# Shaping a minibinder for phosphoglycolate phosphatase

A helical histidine, with binder side chains gathered around it, marks this site on phosphoglycolate phosphatase from Gammaproteobacteria. The site also takes in a strand tryptophan and an acidic loop. The binder has 64 residues and three helices.

Target sequence: MAKIYLFDWGGTLMVNPPEMKGKMCEWEHVEAITGAHDTLALLSQQGCKLYVATGAGDSSEADIVAAFKRVGLDEYILGYFCQSNLGIGKGTAAYYQAIVDALGIDASEITMVGDILHRDIEPAIEAGLNAIWYTPDAPREEVSSDYQQVIHLSELCEL

Starting binder: QAKLTEEQEKQELAERLAEKGKNSKLFKIYKSYLKMLKKKAKEKGDEKAYRMYKFLEPELKKYQ

The predicted pose of the binder on its target:
Amino acid sequence: MAKIYLFDWGGTLMVNPPEMKGKMCEWEHVEAITGAHDTLALLSQQGCKLYVATGAGDSSEADIVAAFKRVGLDEYILGYFCQSNLGIGKGTAAYYQAIVDALGIDASEITMVGDILHRDIEPAIEAGLNAIWYTPDAPREEVSSDYQQVIHLSELCEL
Amino acid sequence: QAKLTEEQEKQELAERLAEKGKNSKLFKIYKSYLKMLKKKAKEKGDEKAYRMYKFLEPELKKYQ
């Protein structure tokens, strides 16, 4: 059975310094998160279906695709969910329910990967998705049985 | 918004914590995470951990 992944954008797949302003696709320099290329490539080879799920409000779907093209990650992504194409911002279960509805797939078959617990993980679980909290800045600790924790994206390939 | 401002991110966190309450799983997990971040920031000089600590600590402290 092919797994279905939703990935957050900034801080999960692409480097997103807090001081940078404006649309990422227009930044002078953009960068993939360490291990993102190899991870998405291998998950795609395993038959996984990969999507982006972002709360980006200023970036249209085309803007997000442009940013992913600049780092060569776009070839692995089947679709991009964002505020402009869902009509709902990230941060609540309703956002993830809209994605479930758009995909037409049982929520329990979808896994959200993101770095912000209250925005990416808890709301996805509330909507019935599986979730993986990506925490490159902290050691692994057992803090909840409701989701998994990875420190490096490549760990996704061993699940 | 493609990227929330720091103020919008703090407001989002505050609203989620208020919605869930101090006895919630979210609050308990963030308390544990804060301890790990403080340790990593102080004992290992980790700048990213320090920034996350400074983001979370004021919001969690409101519930003491």

All structures and changes in binding described here are computed, and none has been confirmed by measurement. Each design is made from, and compared with, the best so far, called the reference.

## 1. S32R

S32, on binder helix 2, grazes the target's V143. What does S32R do?

Predicted binding is about the same, so the starting binder remains the reference. The arginine lies against the target's V143 and hydrogen-bonds to its backbone, but these added contacts bring no clear benefit.

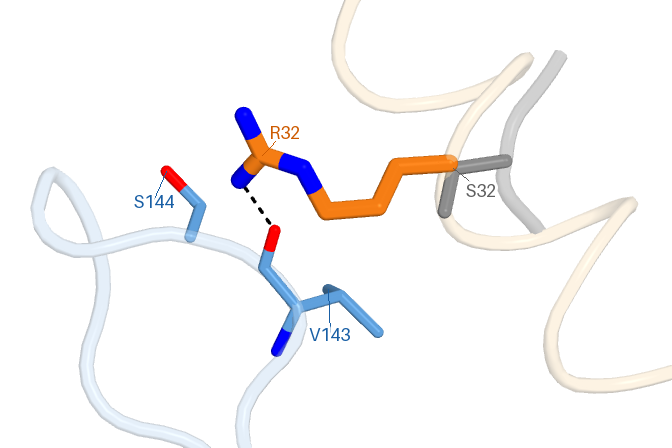
S32R is shown near target V143 and S144, with the old side chain gray, the new one orange and target residues blue. Each close-up shows one of several predicted models, with close polar atoms joined by dashes; some don't hold up in repeat predictions, and the text doesn't count them.

## 2. E12Q

On binder helix 1, E12 rests against the target's H118 and forms a salt bridge with R119. What happens when E12Q removes its charge?

The predicted effect is neutral, and the reference stays. Glutamine hydrogen-bonds to the target's R119, which may make up for the lost salt bridge.

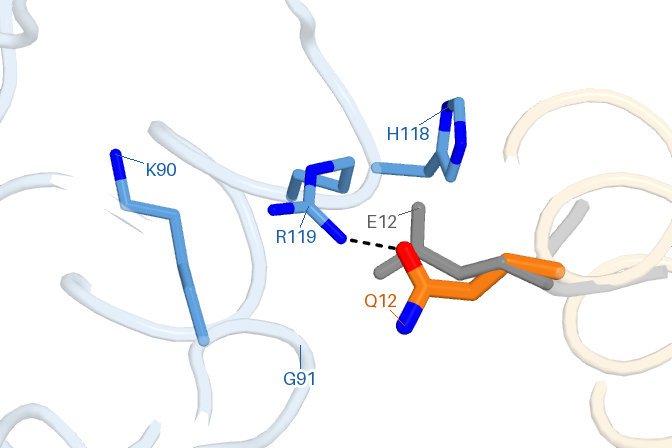
E12Q is shown with target H118 and R119.

## 3. Q1Y, I29L and A49K

The binder's terminal Q1 brushes the target loop around A56, and A49 on helix 3 brushes target D137. I29 on helix 2 nestles against target L117, W133, V143 and Y147. How do Q1Y, I29L and A49K fare?

The design is predicted to bind far worse and is dropped. It cannot be placed reliably on the target, so there are no contacts to show which mutation is responsible.

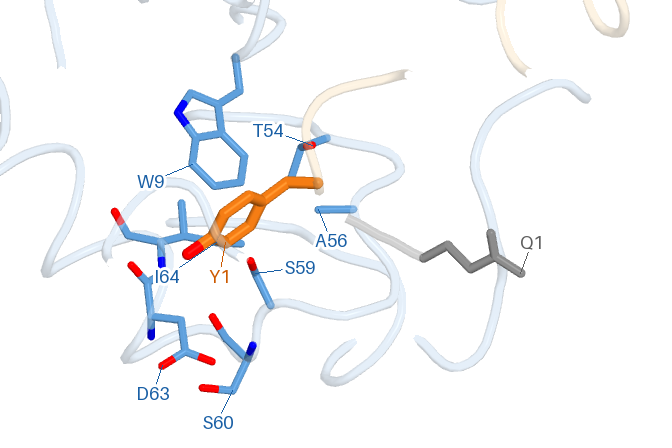
Q1Y is overlaid on the earlier pose, near target W9, A56 and S59.

## 4. M36F

M36, on binder helix 2, touches the target's E141. What follows from M36F?

This design is predicted to bind far more tightly and becomes the reference. Phenylalanine contacts the target's W133, T135, A138 and E141. The binder shifts, bringing its L4 against target I116 and R119, while its L26 leaves target L117 and H118. A rigid aromatic ring probably fills the space beside the tryptophan better than flexible methionine does.

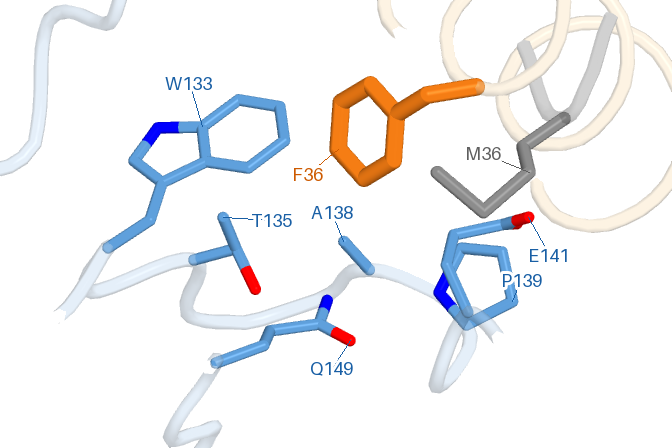
M36F is shown with target W133, T135, A138 and E141, the old binder overlaid on the new pose.

## 5. F36K, E43K and E47R

The binder's F36 sits against the target's W133 patch. Farther along helix 2, E43 skims target P139, while E47 on helix 3 has no lasting partner. What comes of F36K, E43K and E47R?

The calculation strongly disfavors them, and the reference holds. In a shifted pose, the binder's K36 retains only target E141, and the other new side chains make no steady contact. Losing the ring is a likely cause, though this design does not isolate it.

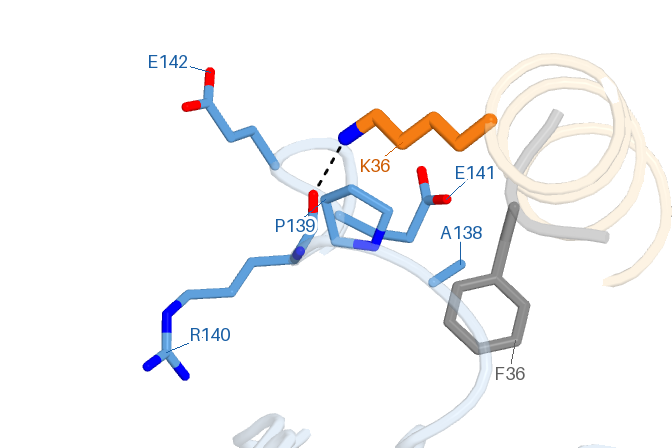
F36K is shown near target P139 and E141, the old binder overlaid on the new pose.

## 6. E12Q, F36K and K48D

The binder's E12 engages target H118 and R119, its F36 covers the target's W133 patch, and its K48 on helix 3 now has no steady contact. How does the combination of E12Q, F36K and K48D compare?

It is predicted to bind much more weakly and is discarded. The pose moves, and binder K36 forms a salt bridge with target E141 but leaves W133. Binder Q12 merely rests on target R119, and binder D48 approaches the target's D137. Lost packing and repulsion between these aspartates may both contribute.

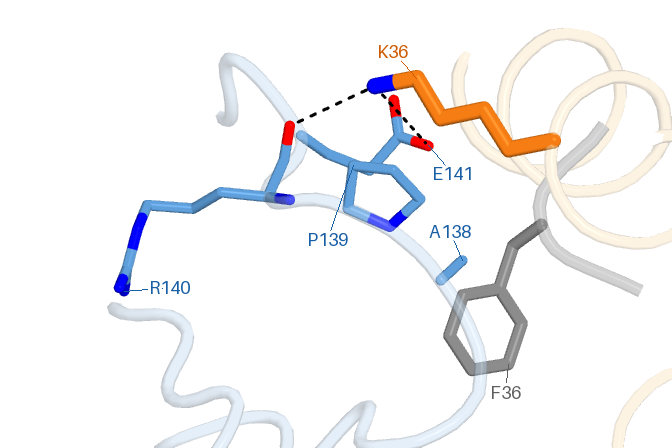
F36K appears with target P139, R140 and E141, the old binder overlaid on the new pose.

## 7. A2P, L26V and S32R

A2, in the binder's opening loop, lightly touches target N16. On helix 2, L26 lies against target E122 and E126, and S32 grazes target Y147. What do A2P, L26V and S32R do together?

The predicted effect is positive, and all three join F36 in the new reference. Binder R32 hydrogen-bonds to the target's S144 and E142 backbone and leans on Y147. Binder V26 keeps target E122, while P2 just reaches target M20. The arginine's reach into the acidic loop may help, but no single mutation can be credited.

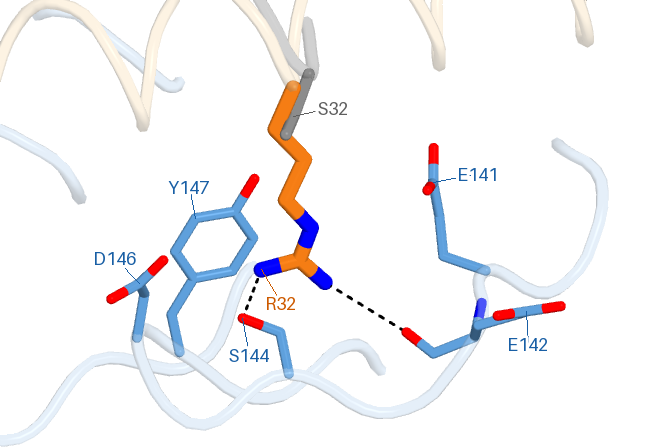
S32R is shown with target E142, S144 and Y147.

## 8. K3Y, K20I and R32S

The binder's loop residue K3 touches target P18, K20 on helix 1 forms a salt bridge with target E126, and R32 holds the target loop around S144. Where do K3Y, K20I and R32S lead?

Computed binding hardly changes, and the reference stands. The tyrosine keeps target P18, but the salt bridge and the arginine's hydrogen bonds disappear. New packing, including binder I29 against target L117 and Y147, may compensate.

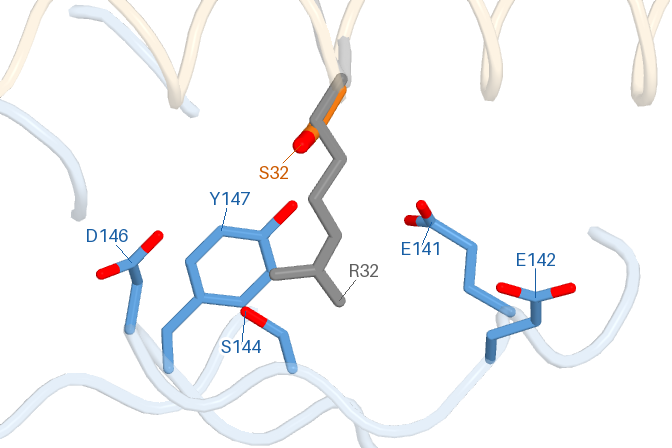
R32S is shown with target E142, S144 and Y147.

## 9. K28H, I29F and K40H

Along binder helix 2, K28 skims target D146, I29 contacts target E122 and I125, and K40 rests on target A138 and P139. What is the effect of K28H, I29F and K40H?

The set is computed to be highly unfavorable and is not kept. Binder H40 preserves the lysine's contacts, H28 has no steady partner, and F29 meets target L117, I121, E122 and Y147. The binder's Y30 loses target L117, so the bulkier ring may disturb neighboring packing, although the histidines could also matter.

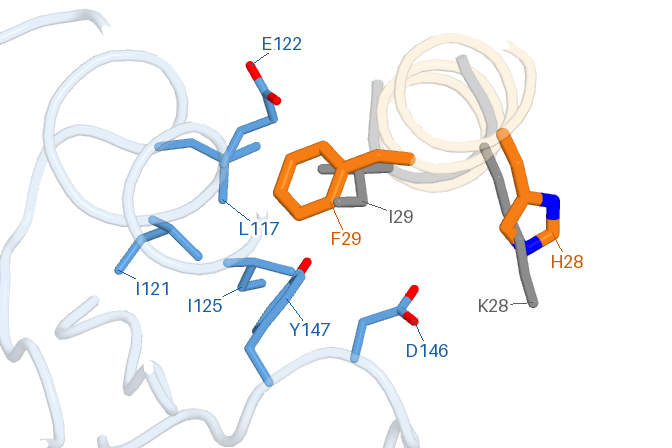
I29F and K28H are shown with target L117, I121, E122, D146 and Y147.

## 10. K3N, I29N and F36N

The binder's K3 touches target P18, its I29 meets target E122 and I125, and its F36 lies on the target's W133 patch. What happens with K3N, I29N and F36N?

The predicted effect is strongly negative, and the reference is retained. No dependable bound arrangement emerges. Small, polar asparagines plausibly cannot replace the hydrophobic side chains of helix 2, but their separate effects are unknown.

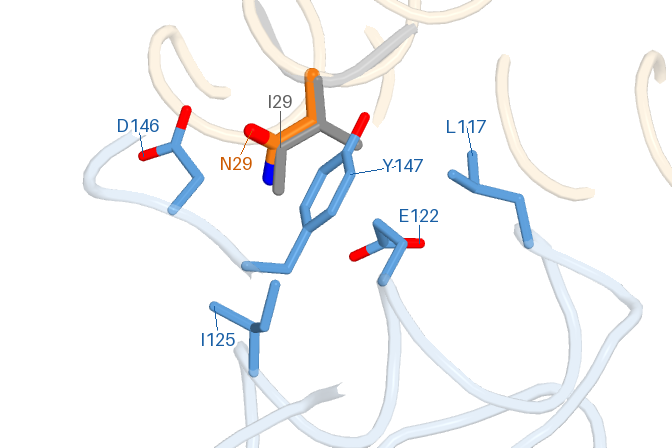
I29N is overlaid on the earlier pose, near target L117, E122 and I125.

## 11. K3Y, K40Y and K44M

Binder K3 contacts target P18, while K40 and K44 on helix 2 lie against target A138 and P139. How does the binder respond to K3Y, K40Y and K44M?

It is predicted to bind about as well, leaving the reference in place. Both tyrosines keep the lysines' partners, and the methionine still touches target P139. These contacts seem to depend more on carbon packing than on positive charge.

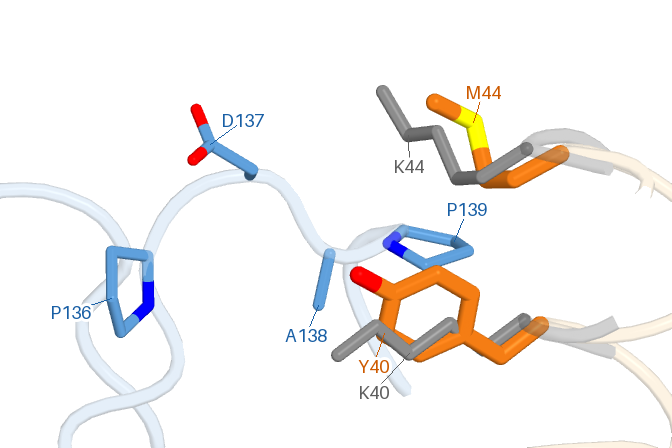
K40Y and K44M are shown with target A138 and P139.

## 12. E12Q, Y30F and K44D

Binder E12 engages target H118 and R119. On helix 2, Y30 sits against target L117 and H118 and hydrogen-bonds to E122, while K44 touches target A138 and P139. What results from E12Q, Y30F and K44D?

The design is heavily disfavored by the calculation and is set aside, with no trustworthy pose. E12Q alone is neutral in the starting binder, so suspicion falls on the lost tyrosine hydroxyl or the new negative charge near the target's acidic loop. Neither is tested alone.

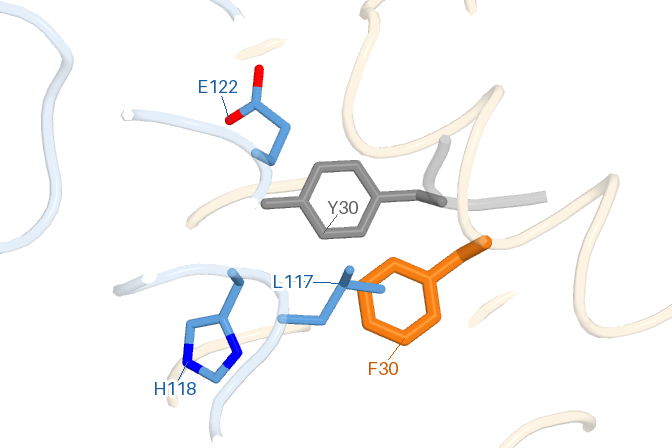
Y30F is shown with target L117, H118 and E122.

## 13. E9T

E9, on binder helix 1, makes glancing contact with the target's H118. Does E9T matter?

Predicted binding is essentially unchanged, as is the reference. Threonine also only brushes target H118, suggesting that this position contributes little in this pose.

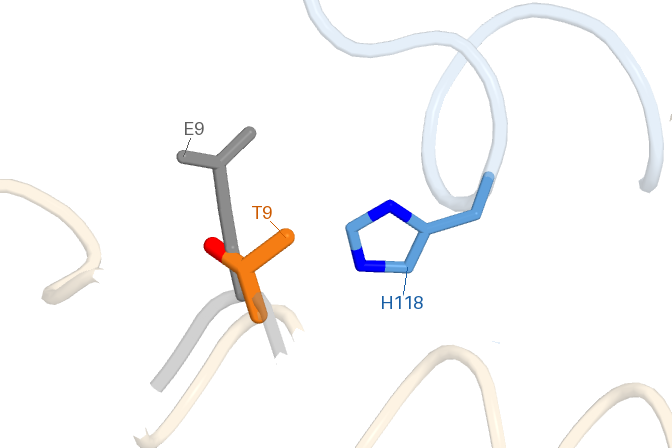
E9T is shown beside target H118.

## 14. V26Y

V26, on binder helix 2, rests against the target's E122. What does the larger side chain of V26Y bring?

The calculation has no clear preference, so valine stays. Tyrosine reaches target E126 as well as E122, while binder I29 loses target I125. The gain and loss may cancel.

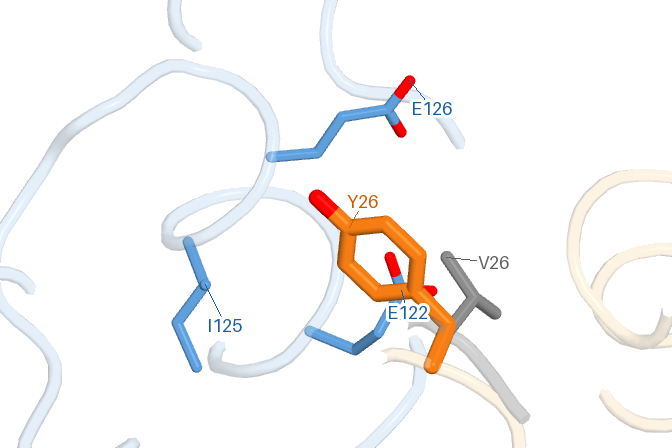
V26Y is shown with target E122, I125 and E126.

## 15. F36K

The binder's F36 contacts target W133, T135, A138 and E141. What does F36K do on its own?

The design is predicted to bind far more weakly, so phenylalanine remains. As the binder shifts, lysine touches target P139, hydrogen-bonds to the R140 backbone and forms a salt bridge with E141. These polar bonds apparently cannot repay the loss of nonpolar packing against the target's W133.

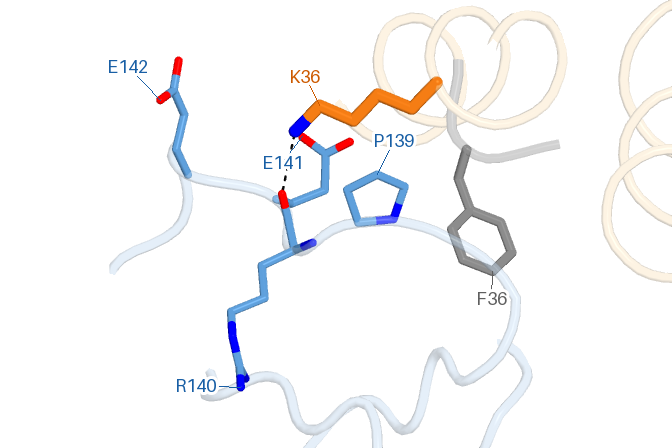
F36K is drawn with target P139, R140 and E141, the old binder overlaid on the new pose.

## 16. V26I

Binder V26 touches the target's E122. What changes when V26I adds a carbon?

The predicted effect is negligible, and the mutation is not carried forward. Isoleucine adds contact with target E126, as tyrosine does. The position seems to accept side chains of quite different sizes.

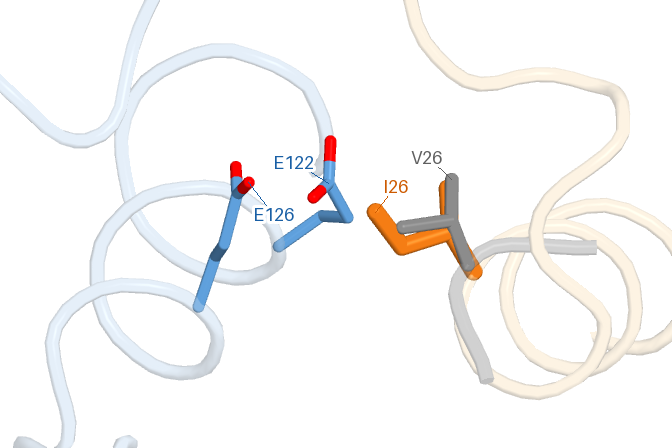
V26I is shown with target E122 and E126.

## 17. R32F

Binder R32 hydrogen-bonds to the target's S144 and E142 backbone and lies against Y147. How does R32F fare?

It is predicted to bind worse, and arginine is kept. Phenylalanine contacts only target V143. Lost hydrogen bonds may not be the whole reason, since serine is tolerated in design 8. A bulky nonpolar ring probably suits this polar loop less well than either polar residue.

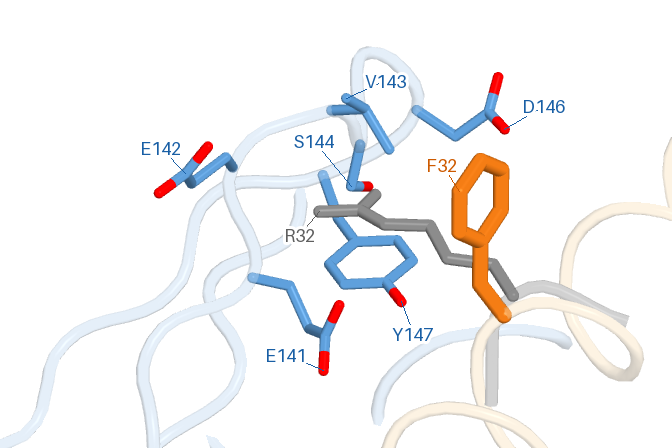
R32F is shown with target E142, V143, S144 and Y147.

## 18. F36M

The ring of binder F36 lies among target W133, T135, A138 and E141. What happens when F36M restores the starting residue?

The mutation is computed to be unfavorable, and the reference holds. Methionine keeps target W133, A138 and E141 but misses T135, and binder K44 loses target A138 and P139. A flexible hydrophobic chain appears to be only a partial substitute for the ring.

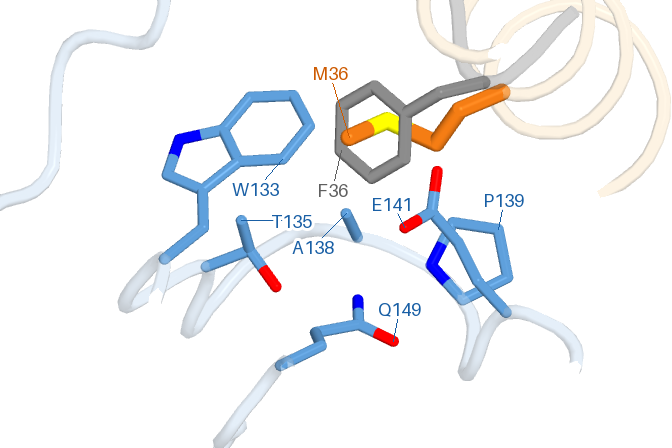
F36M is shown with target W133, T135, A138 and E141.

## 19. Q1S

The binder's terminal Q1 touches target A56 and shares a backbone hydrogen bond with target G22. What does Q1S change?

Modelled binding stays level, and glutamine is retained. Serine instead hydrogen-bonds to target D8 and, through its backbone, to target N16. The end of the chain can probably trade partners at little cost.

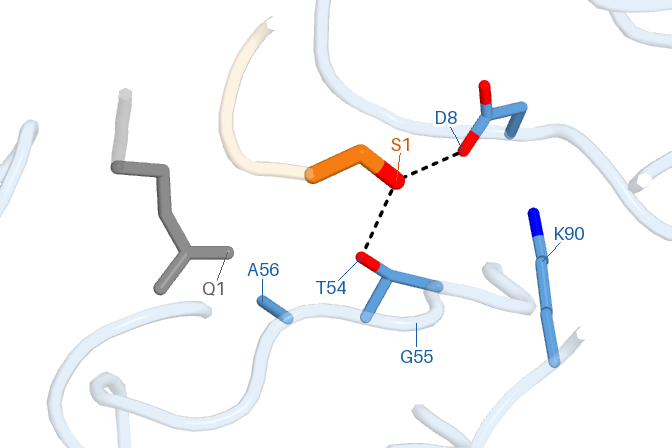
Q1S is shown near target D8 and A56, the old binder overlaid on the new pose.

## What this target wants from a binder

Design 7 is the best overall. It carries A2P, L26V, S32R and M36F, has a confidently modelled interface, and is predicted to bind far better than the starting binder.

Final binder: QPKLTEEQEKQELAERLAEKGKNSKVFKIYKRYLKFLKKKAKEKGDEKAYRMYKFLEPELKKYQ

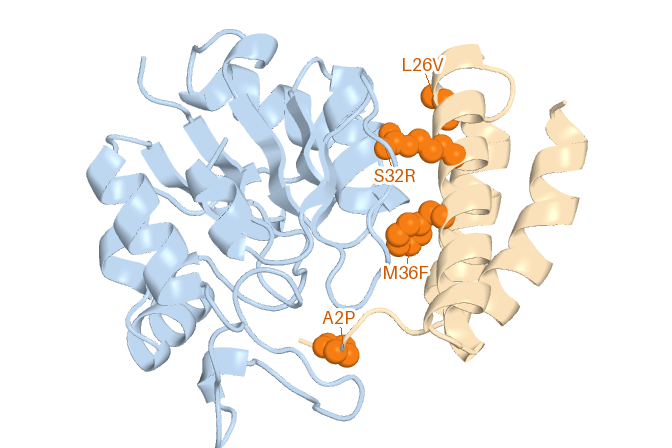
The final complex is shown with the target pale blue, the binder pale orange and side chains that differ from the start as orange spheres.

The predictions most clearly favor phenylalanine at binder position 36, against the target's W133, T135 and A138. At binder position 32 they favor a polar residue over phenylalanine. Arginine bonds to the target loop around S144, though its advantage over serine is not established.

On the target's helical surface, the best model pairs binder E12 with target H118 and R119, binder R16 and K20 with target E126, and binder Y30 with target E122. Binder I29 rests on target I125, and binder Y33 on target L117 and W133. Keeping I29 and Y30 is prudent: every design that changes either is predicted to bind far worse, although each also carries other mutations.

Binder positions 9 and 26 appear tolerant, and extra contacts alone do not ensure better predicted binding. Above all, the calculations favor preserving the hydrophobic face of helix 2, and avoiding lysine at position 36 even when it gains a salt bridge.